# Nanobody variants against the bacterial toxin YoeB

The nanobody covers a patch near the N-terminus of YoeB where a β-strand runs beside an α-helix. The strand offers backbone hydrogen bonds, with arginines on and just beyond it, while the helix presents aromatic and aliphatic side chains among polar ones. All structures and binding outcomes here are computed predictions, and none is measured experimentally.

Target sequence: MRDVRFRPTGWEDYLYWQTTNKQLAKKINRLISEIQRDPFTGIGKPEPLKGDLSGYWSRRIDDEHRLVYRADDKQVVIIKARYHY

Starting nanobody: EVQLVESGGGVVQPGGSLRLSCAASGFTLSDYVMYWYRQAAGIERELIASIFPSGLAAYVKSVKGRFTISRDNSENTMYLQMNSLRAEDTGLYYCAKGAYLAGEDIVFSPNLIDYWGQGTLVTVSS

Computed backbone of the complex, before any changes:
């Protein structure tokens, strides 16, 4: 099971949802749990990102918001959980 | 030593306003996520508002539009402006310091809160 680490902006986004929207917060927790087990397949339409974000992946939180992360065998690093990139 | 001291609670009629203060010492308030929680009798504390190091504020649905969290970094003090108060807003109001310093990566942990204030009582009653 991979460890979970948040970059500062990802942590701010995470706590924003914990405060403002319980349903989205639960969805995000489920997405993170799924990523810990299988980073590149599963719920939320995982997609690799391009350009300046090459090496990162996204999953859908809802129509407006994406969870942006990278992962290796040891950890998941969350960089953003609010808005599109 | 870290201290959080709330003040400004009191008795107010429905529709009234109160402003709560949380004076912080022993740390720089703007380096952490800071919170307001409240607790009604017989119920667990509930998070109601957060203010981030960036200045971003976030609110639960039941208070959004009525309450405003803010801070004065020169006084190291956080505030909660409460307008349009309702009977269900009655409770003990706590400020709380987040556990994680701004600008560092965070290893995920269930411990979000580092320190709590003593609480200040708000009673909304006609």
């Amino acid at each position: 099971m991979r460890d979970v680490r948040f970059r500062p902006t990802g942590w701010e986004d995470y706590l924003y949802w914990q405060t403002t929207n319980k349903q989205l917060a639960k969805k995000i927790n489920r997405l993170i749990s799924e990523i810990q087990r299988d980073p590149f397949t599963g719920i939320g339409k995982p997609e690799p990102l391009k350009g300046d974000l090459s090496g990162y992946w996204s999953r859908r939180i809802d129509d407006e918001h994406r969870l942006v992360y990278r992962a290796d065998d040891k950890q998941v690093v969350i960089i953003k959980a609010r808005y599109h990139y | 030593e870290v201290q959080l001291v709330e003040s400004g609670g009191g008795v107010v009629q429905p529709g009234g306003s109160l402003r709560l203060s949380c004076a912080a010492s022993g740390f720089t308030l703007s380096d952490y996520v800071m919170y307001w929680y409240r607790q009604a009798a017989g119920i667990e504390r509930e998070l109601i508002a957060s203010i981030f190091p960036s200045g971003l504020a976030a609110y639960v649905k039941s208070v959004k539009g009525r309450f405003t969290i803010s801070r004065d970094n020169s006084e190291n003090t956080m505030y909660l402006q409460m307008n349009s108060l309702r009977a269900e807003d009655t409770g003990l109001y706590y400020c709380a310091k987040g556990a994680y310093l701004a600008g560092e990566d965070i290893v995920f942990s269930p411990n979000l809160i580092d320190y709590w204030g003593q609480g200040t009582l708000v009673t909304v009653s006609s």

Residues are numbered sequentially along each chain, not by an antibody scheme.

At the start, the binder's CDR3 lies along target residues Val4 to Arg7 and reaches Trp11 and Tyr14 on the helix. CDR1, CDR2 and one framework residue cover target Glu12, Leu15, Tyr16 and Thr19. Each step makes two edits to the best binder so far, called the parent, so an outcome belongs to the pair.

## 1. p.Phe52Tyr and p.Ile106Leu

With p.Phe52Tyr and p.Ile106Leu, the modelled interface deteriorates. In the parent, Phe52 of CDR2 rests against target Glu12, Leu15 and Tyr16. Ile106 of CDR3 touches target Trp11 and forms a backbone hydrogen bond with Phe6. The variant cannot be placed reliably, but the added hydroxyl or the loss of strand-favoring β-branching may be responsible. The parent stays.

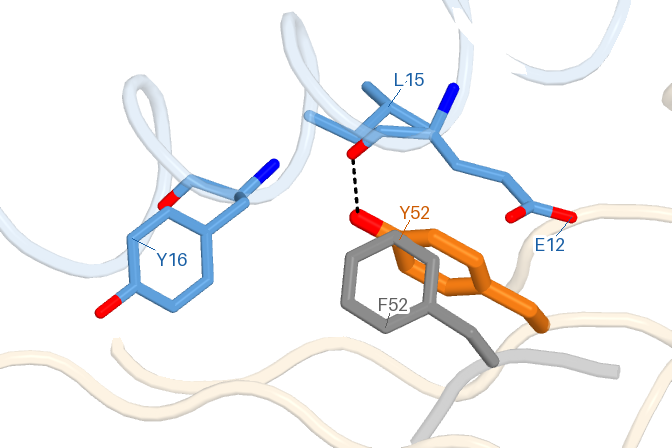
Close-up of p.Phe52Tyr, with the old side chain gray, the new one orange, and target Glu12, Leu15 and Tyr16 blue. Only one of the repeated predictions is pictured each time, with dashes for its possible hydrogen bonds; the text follows the consensus of the predictions, so the two can differ.

## 2. p.Phe52Arg and p.Val107Ala

The pair p.Phe52Arg and p.Val107Ala is expected to reduce affinity and is dropped. Binder Val107 only grazes target Val4 and Arg5, whereas Phe52 covers a partly hydrophobic stretch of helix. A charge may suit that stretch poorly, although the new contacts are uncertain.

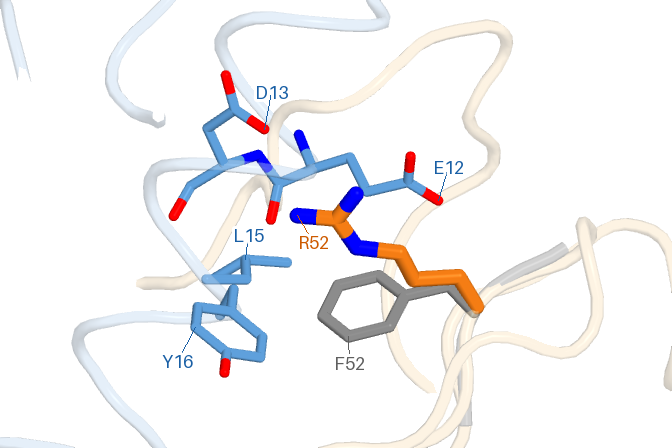
The p.Phe52Arg variant laid onto the parent's pose, with target Glu12, Asp13, Leu15 and Tyr16.

## 3. p.Tyr100Ile and p.Ile106Phe

After p.Tyr100Ile and p.Ile106Phe, the modelled interface deteriorates, so neither is kept. Both original CDR3 residues lean on target Trp11. No dependable binding geometry emerges, which suggests that the aromatic and the branched side chain cannot simply trade places around this indole.

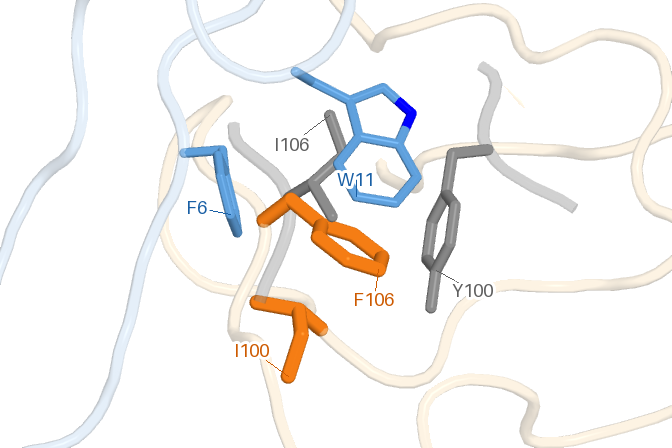
The edits p.Ile106Phe and p.Tyr100Ile beside target Phe6 and Trp11.

## 4. p.Pro110Leu and p.Ile113Ala

Together, p.Pro110Leu and p.Ile113Ala are expected to enhance affinity, and the variant becomes the parent. Neither CDR3 position holds a persistent target contact before or after, and binder Ser54 loses its hydrogen bond to target Glu12. The contacts therefore do not explain the gain. Proline restricts the backbone, so a change in how the loop settles is one possibility.

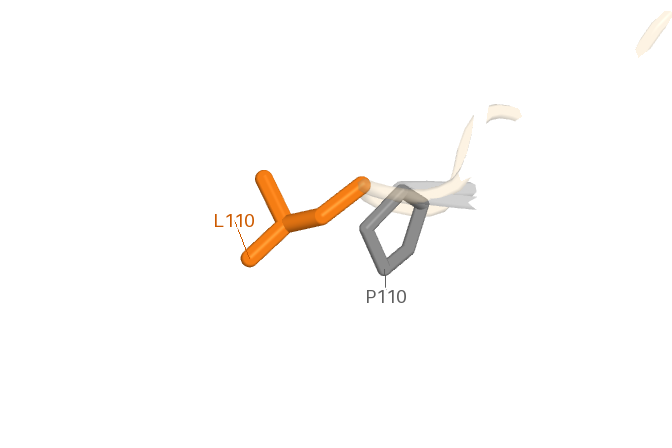
The edit p.Pro110Leu, with no target residue near enough to draw.

## 5. p.Tyr100Val and p.Asp105Tyr

Combining p.Tyr100Val with p.Asp105Tyr makes the modelled interface deteriorate sharply, and the parent stands. Its Asp105, in CDR3, forms salt bridges with target Arg5 and Arg7, while Tyr100 meets target Trp11. The variant's position is unresolved, but it lacks both the carboxylate and the ring at 100, and either loss could matter.

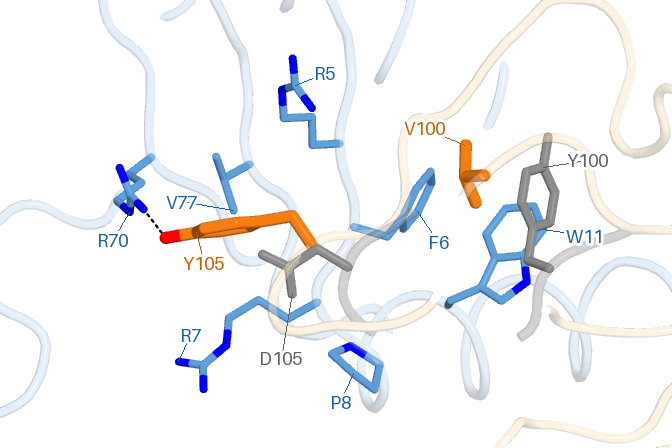
The edits p.Asp105Tyr and p.Tyr100Val, with target residues including Arg5, Arg7 and Trp11.

## 6. p.Phe52Gln and p.Phe108Val

The edits p.Phe52Gln and p.Phe108Val are expected to reduce affinity greatly and are discarded. In the parent, Phe108 of CDR3 pairs its backbone with target Val4 and nests its ring among Val4, Phe6, Trp11 and Tyr14. No convincing complex is predicted for the variant. Valine probably underfills that hollow, while glutamine puts a polar amide where Phe52 met target Glu12 and Leu15.

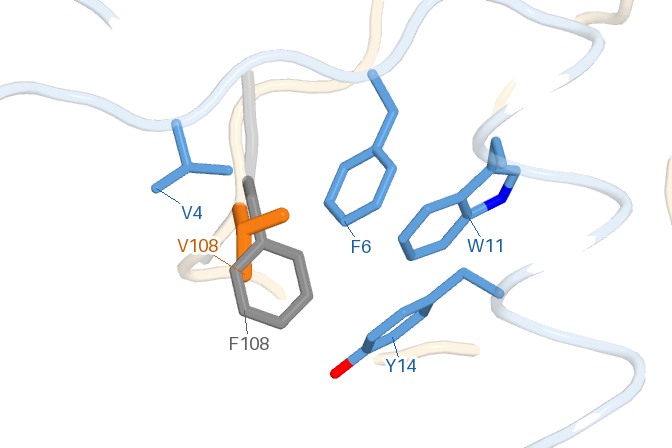
The edit p.Phe108Val among target Val4, Phe6, Trp11 and Tyr14.

## 7. p.Val33Met and p.Phe108Tyr

With p.Val33Met and p.Phe108Tyr, the modelled interface deteriorates markedly, leaving the parent in place. Binder Val33, in CDR1, touches target Leu15, where the longer methionine may not fit. Tyrosine at 108 would bring a hydroxyl into largely nonpolar surroundings. Both ideas are inferences, since the variant has no trustworthy placement.

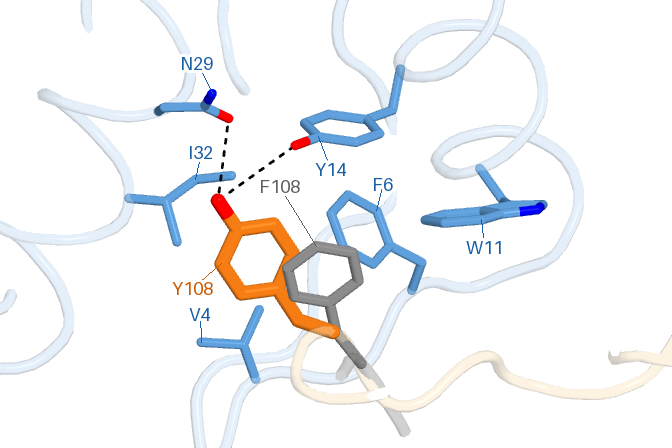
The edit p.Phe108Tyr with target Val4, Phe6, Trp11, Tyr14, Asn29 and Ile32.

## 8. p.Glu104Lys and p.Asp105Tyr

Introducing p.Glu104Lys and p.Asp105Tyr is expected to reduce affinity, and the pair is set aside. Binder Glu104 only brushes target Pro8, but Asp105 pairs with target Arg5 and Arg7. The new arrangement is unclear, though removing two acids and adding a base plausibly weakens attraction to these arginines.

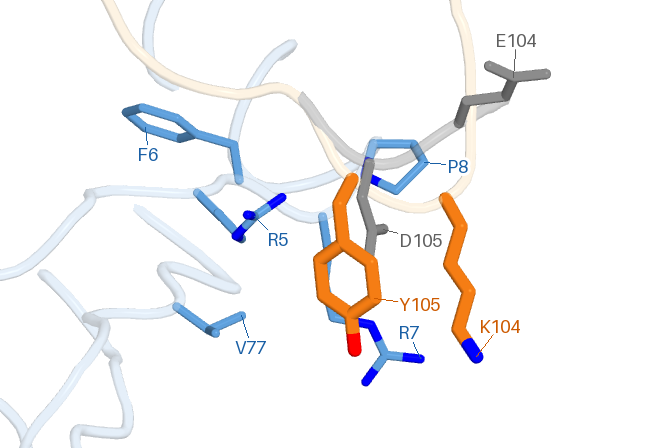
The edits p.Asp105Tyr and p.Glu104Lys near target Arg5, Phe6, Arg7, Pro8 and Val77.

## 9. p.Ala57Thr and p.Val107Lys

With p.Ala57Thr and p.Val107Lys, the modelled interface improves, and both are carried forward. Position 57, in CDR2, has no lasting target contact with either side chain. Lys107 skims target Val4 and Arg5, as valine did, and now also Asp3, whose negative charge may attract it. Elsewhere, binder Leu56 gains contact with target Glu12, and Asp105 stops packing against target Arg5. None of these shifts clearly accounts for the gain.

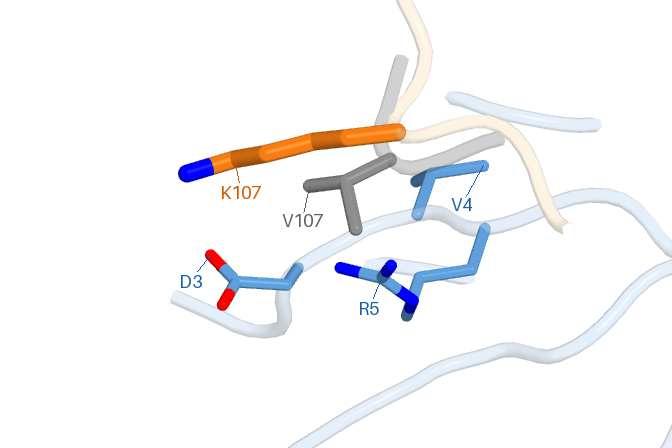
The edit p.Val107Lys alongside target Asp3, Val4 and Arg5.

## 10. p.Ser50Asn and p.Tyr100Glu

The pair p.Ser50Asn and p.Tyr100Glu is expected to reduce affinity substantially and is not retained. In CDR2, Asn50 hydrogen-bonds to target Thr19 as serine did but no longer packs against it, while binder Val60 now does. Glu100 loses the contact that tyrosine made with target Trp11, and binder Leu112 comes away from target Gln18. Poorer coverage of the helix is a likely cause.

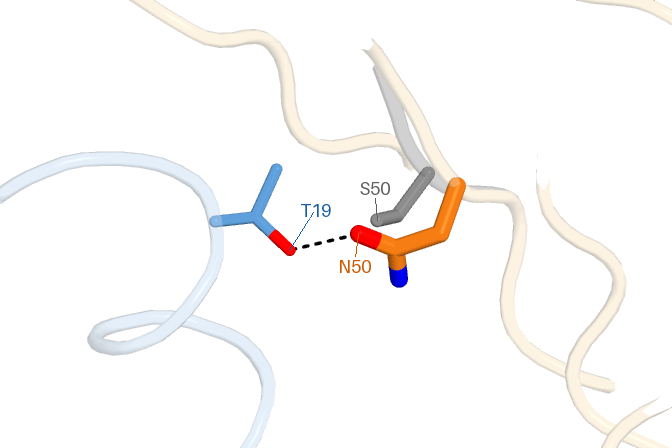
The edit p.Ser50Asn next to target Thr19.

## 11. p.Gly103Ser and p.Phe108His

Under p.Gly103Ser and p.Phe108His, the modelled interface deteriorates severely, and the parent remains. The variant's contacts cannot be assigned. Histidine is smaller and more polar than phenylalanine, so it may match the hollow by target Phe6 and Tyr14 poorly. Binder Gly103 only just reaches target Pro8, but serine could restrict the loop there.

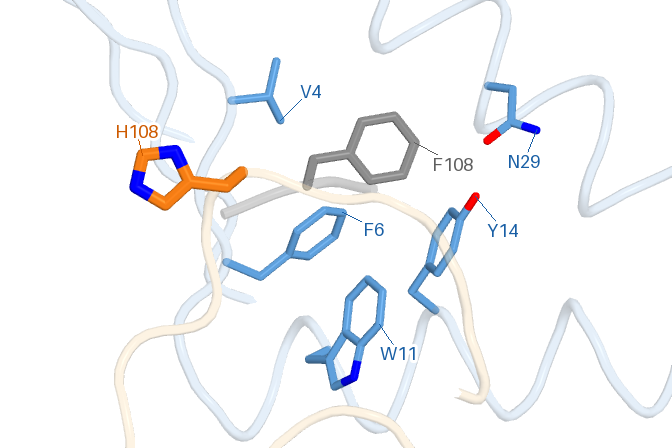
The p.Phe108His variant laid onto the parent's pose, with target Val4, Phe6, Trp11, Tyr14 and Asn29.

## 12. p.Phe52Ser and p.Lys107Gln

Making p.Phe52Ser and p.Lys107Gln is expected to reduce affinity strongly, so both are dropped. The prediction settles on no clear binding mode. Serine is presumably too small to replace the ring against target Glu12 and Leu15, and glutamine removes the positive charge near target Asp3.

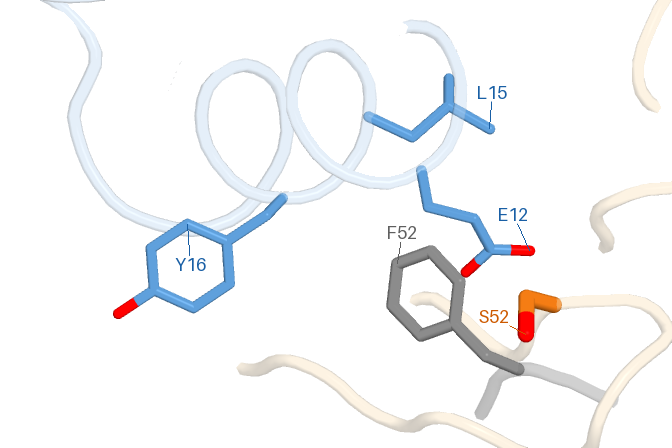
The edit p.Phe52Ser facing target Glu12, Leu15 and Tyr16.

## 13. p.Phe52Arg and p.Glu104Trp

When p.Phe52Arg accompanies p.Glu104Trp, the modelled interface deteriorates greatly, and the parent is kept. As in step 2, arginine replaces a hydrophobic contact with the helix and the binder cannot be positioned with confidence. Tryptophan may add unwelcome bulk where Glu104 lightly met target Phe6 and Pro8. The parents of the two steps differ, so the larger loss cannot be pinned on tryptophan.

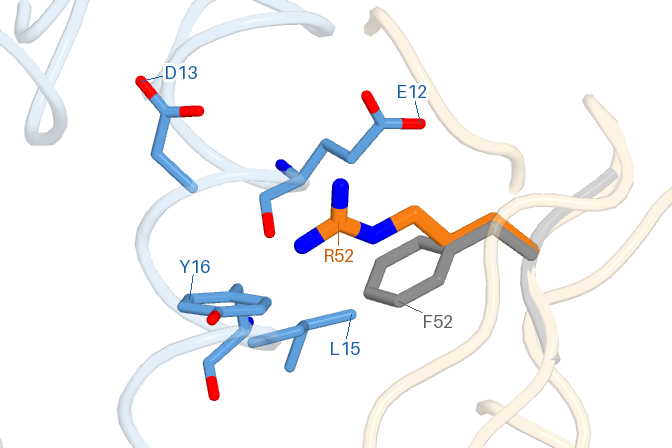
The p.Phe52Arg variant superposed on the parent's pose, with target Glu12, Asp13, Leu15 and Tyr16.

## 14. p.Asp105Gly and p.Lys107Val

Together, p.Asp105Gly and p.Lys107Val are expected to reduce affinity considerably, and neither is adopted. Glycine cannot form the parent's salt bridge to target Arg7 and may loosen the loop. Valine undoes the step 9 edit beside target Asp3, Val4 and Arg5. Lost charge complementarity is a reasonable reading, though there is no reliable structure to support it.

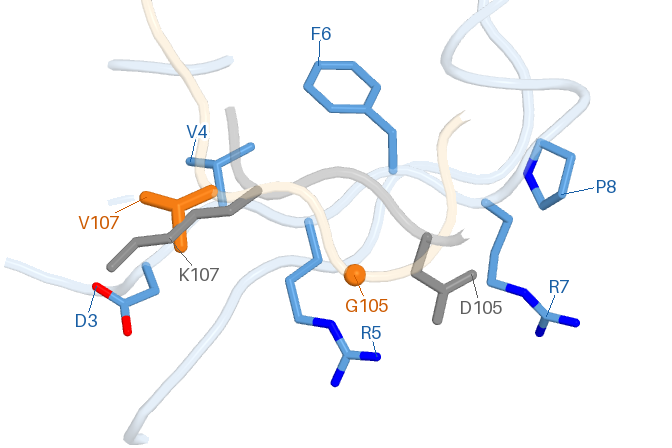
The edits p.Asp105Gly and p.Lys107Val along target residues Asp3 to Pro8.

## 15. p.Ser50Tyr and p.Phe108Val

After p.Ser50Tyr and p.Phe108Val, the modelled interface deteriorates steeply, and the parent holds. How this variant would sit is uncertain. Tyrosine may crowd target Thr19, to which the small Ser50 hydrogen-bonds, and valine again removes the ring lodged between the target's strand and helix.

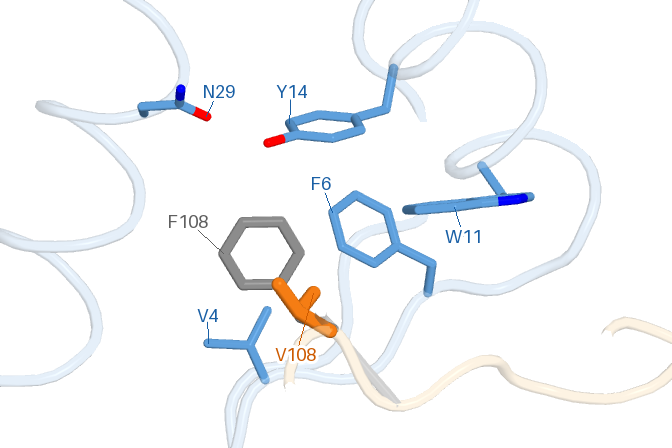
The edit p.Phe108Val with target Val4, Phe6, Trp11, Tyr14 and Asn29.

## 16. p.Phe52Ile and p.Ile106Val

The edits p.Phe52Ile and p.Ile106Val are expected to enhance affinity, giving a new parent. Ile52 still touches target Glu12 but not Leu15, which binder Tyr35 now contacts. Val106 preserves both the backbone hydrogen bond with target Phe6 and the contact with Trp11, and binder Leu110 now reaches target Asn29. Binder Ser50, Leu56 and Ala58 lose their packing against target Thr19, Glu12 and Tyr16, respectively. Both new side chains are smaller but still hydrophobic, which may let the binder seat itself more favorably.

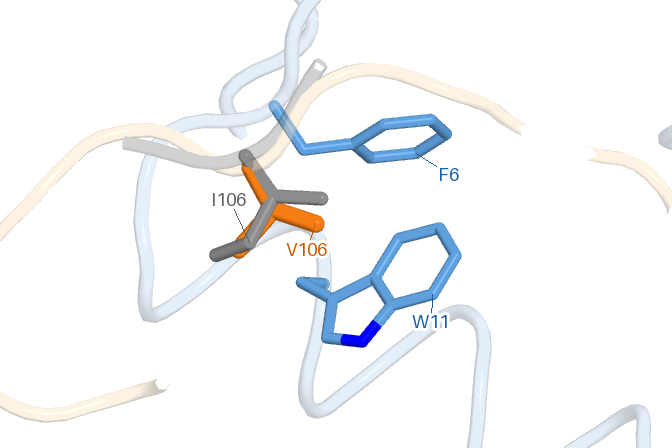
The edit p.Ile106Val beside target Phe6 and Trp11.

## 17. p.Asp105Tyr and p.Val106Met

With p.Asp105Tyr and p.Val106Met, the modelled interface deteriorates heavily, and the pair is rejected. The parent's Asp105 lies against target Arg5, Phe6 and Arg7 and forms salt bridges with both arginines. The variant yields no firm geometry, but tyrosine lacks the charge, and flexible methionine may support the backbone pairing with target Phe6 less well than valine.

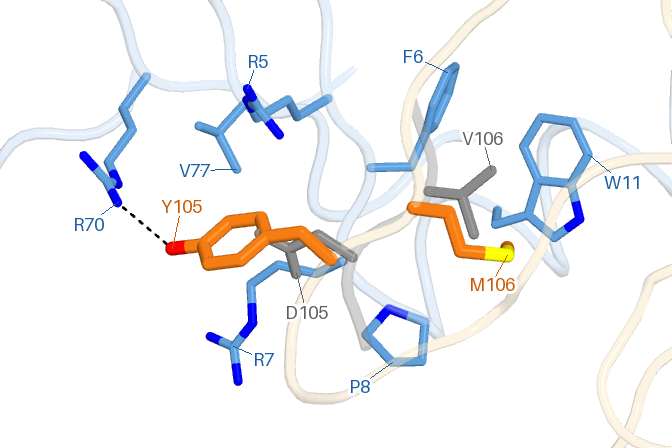
The edits p.Asp105Tyr and p.Val106Met, with target residues including Arg5, Phe6, Arg7 and Trp11.

## The resulting design

The best design is that of step 16, whose modelled interface is confidently predicted and greatly improved over the start. It carries p.Phe52Ile, p.Ala57Thr, p.Ile106Val, p.Val107Lys, p.Pro110Leu and p.Ile113Ala.

Final nanobody: EVQLVESGGGVVQPGGSLRLSCAASGFTLSDYVMYWYRQAAGIERELIASIIPSGLTAYVKSVKGRFTISRDNSENTMYLQMNSLRAEDTGLYYCAKGAYLAGEDVKFSLNLADYWGQGTLVTVSS

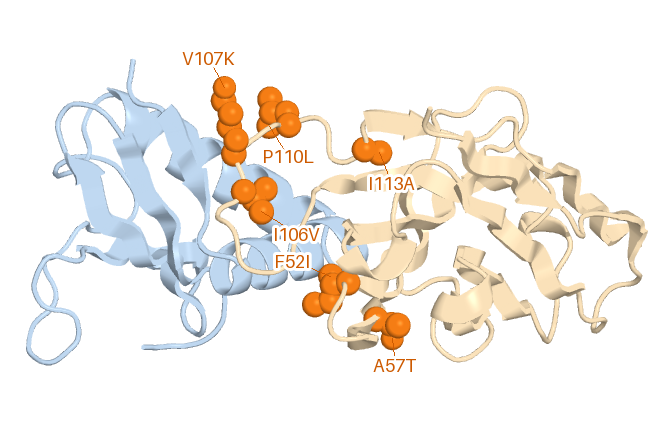
The whole final complex, with YoeB pale blue, the nanobody pale orange and the side chains that differ from the start as orange spheres.

## What YoeB wants from a binder

Because edits come in pairs, preferences at single positions are inferred. The predictions favor a CDR3 that pairs its backbone with target Val4 and Phe6. On the binder, they favor aspartate at 105 for target Arg5 and Arg7, a β-branched valine or isoleucine at 106 against target Trp11, and phenylalanine at 108 among target Val4, Phe6, Tyr14 and Ile32.

Along the helix, they favor a hydrophobic isoleucine or phenylalanine at binder position 52 and a small serine at 50 to hydrogen-bond with target Thr19. Binder Val33 and Tyr35 cover target Leu15, and binder Leu101 and Leu112 cover target Trp11. Binder Tyr100 is not among the final contacts, but every pair that replaces it fares worse.

The predictions disfavor losing the acid at 105, shrinking or adding polarity to the side chain at 108, placing leucine, methionine or phenylalanine at 106, and putting polar or charged groups at 52.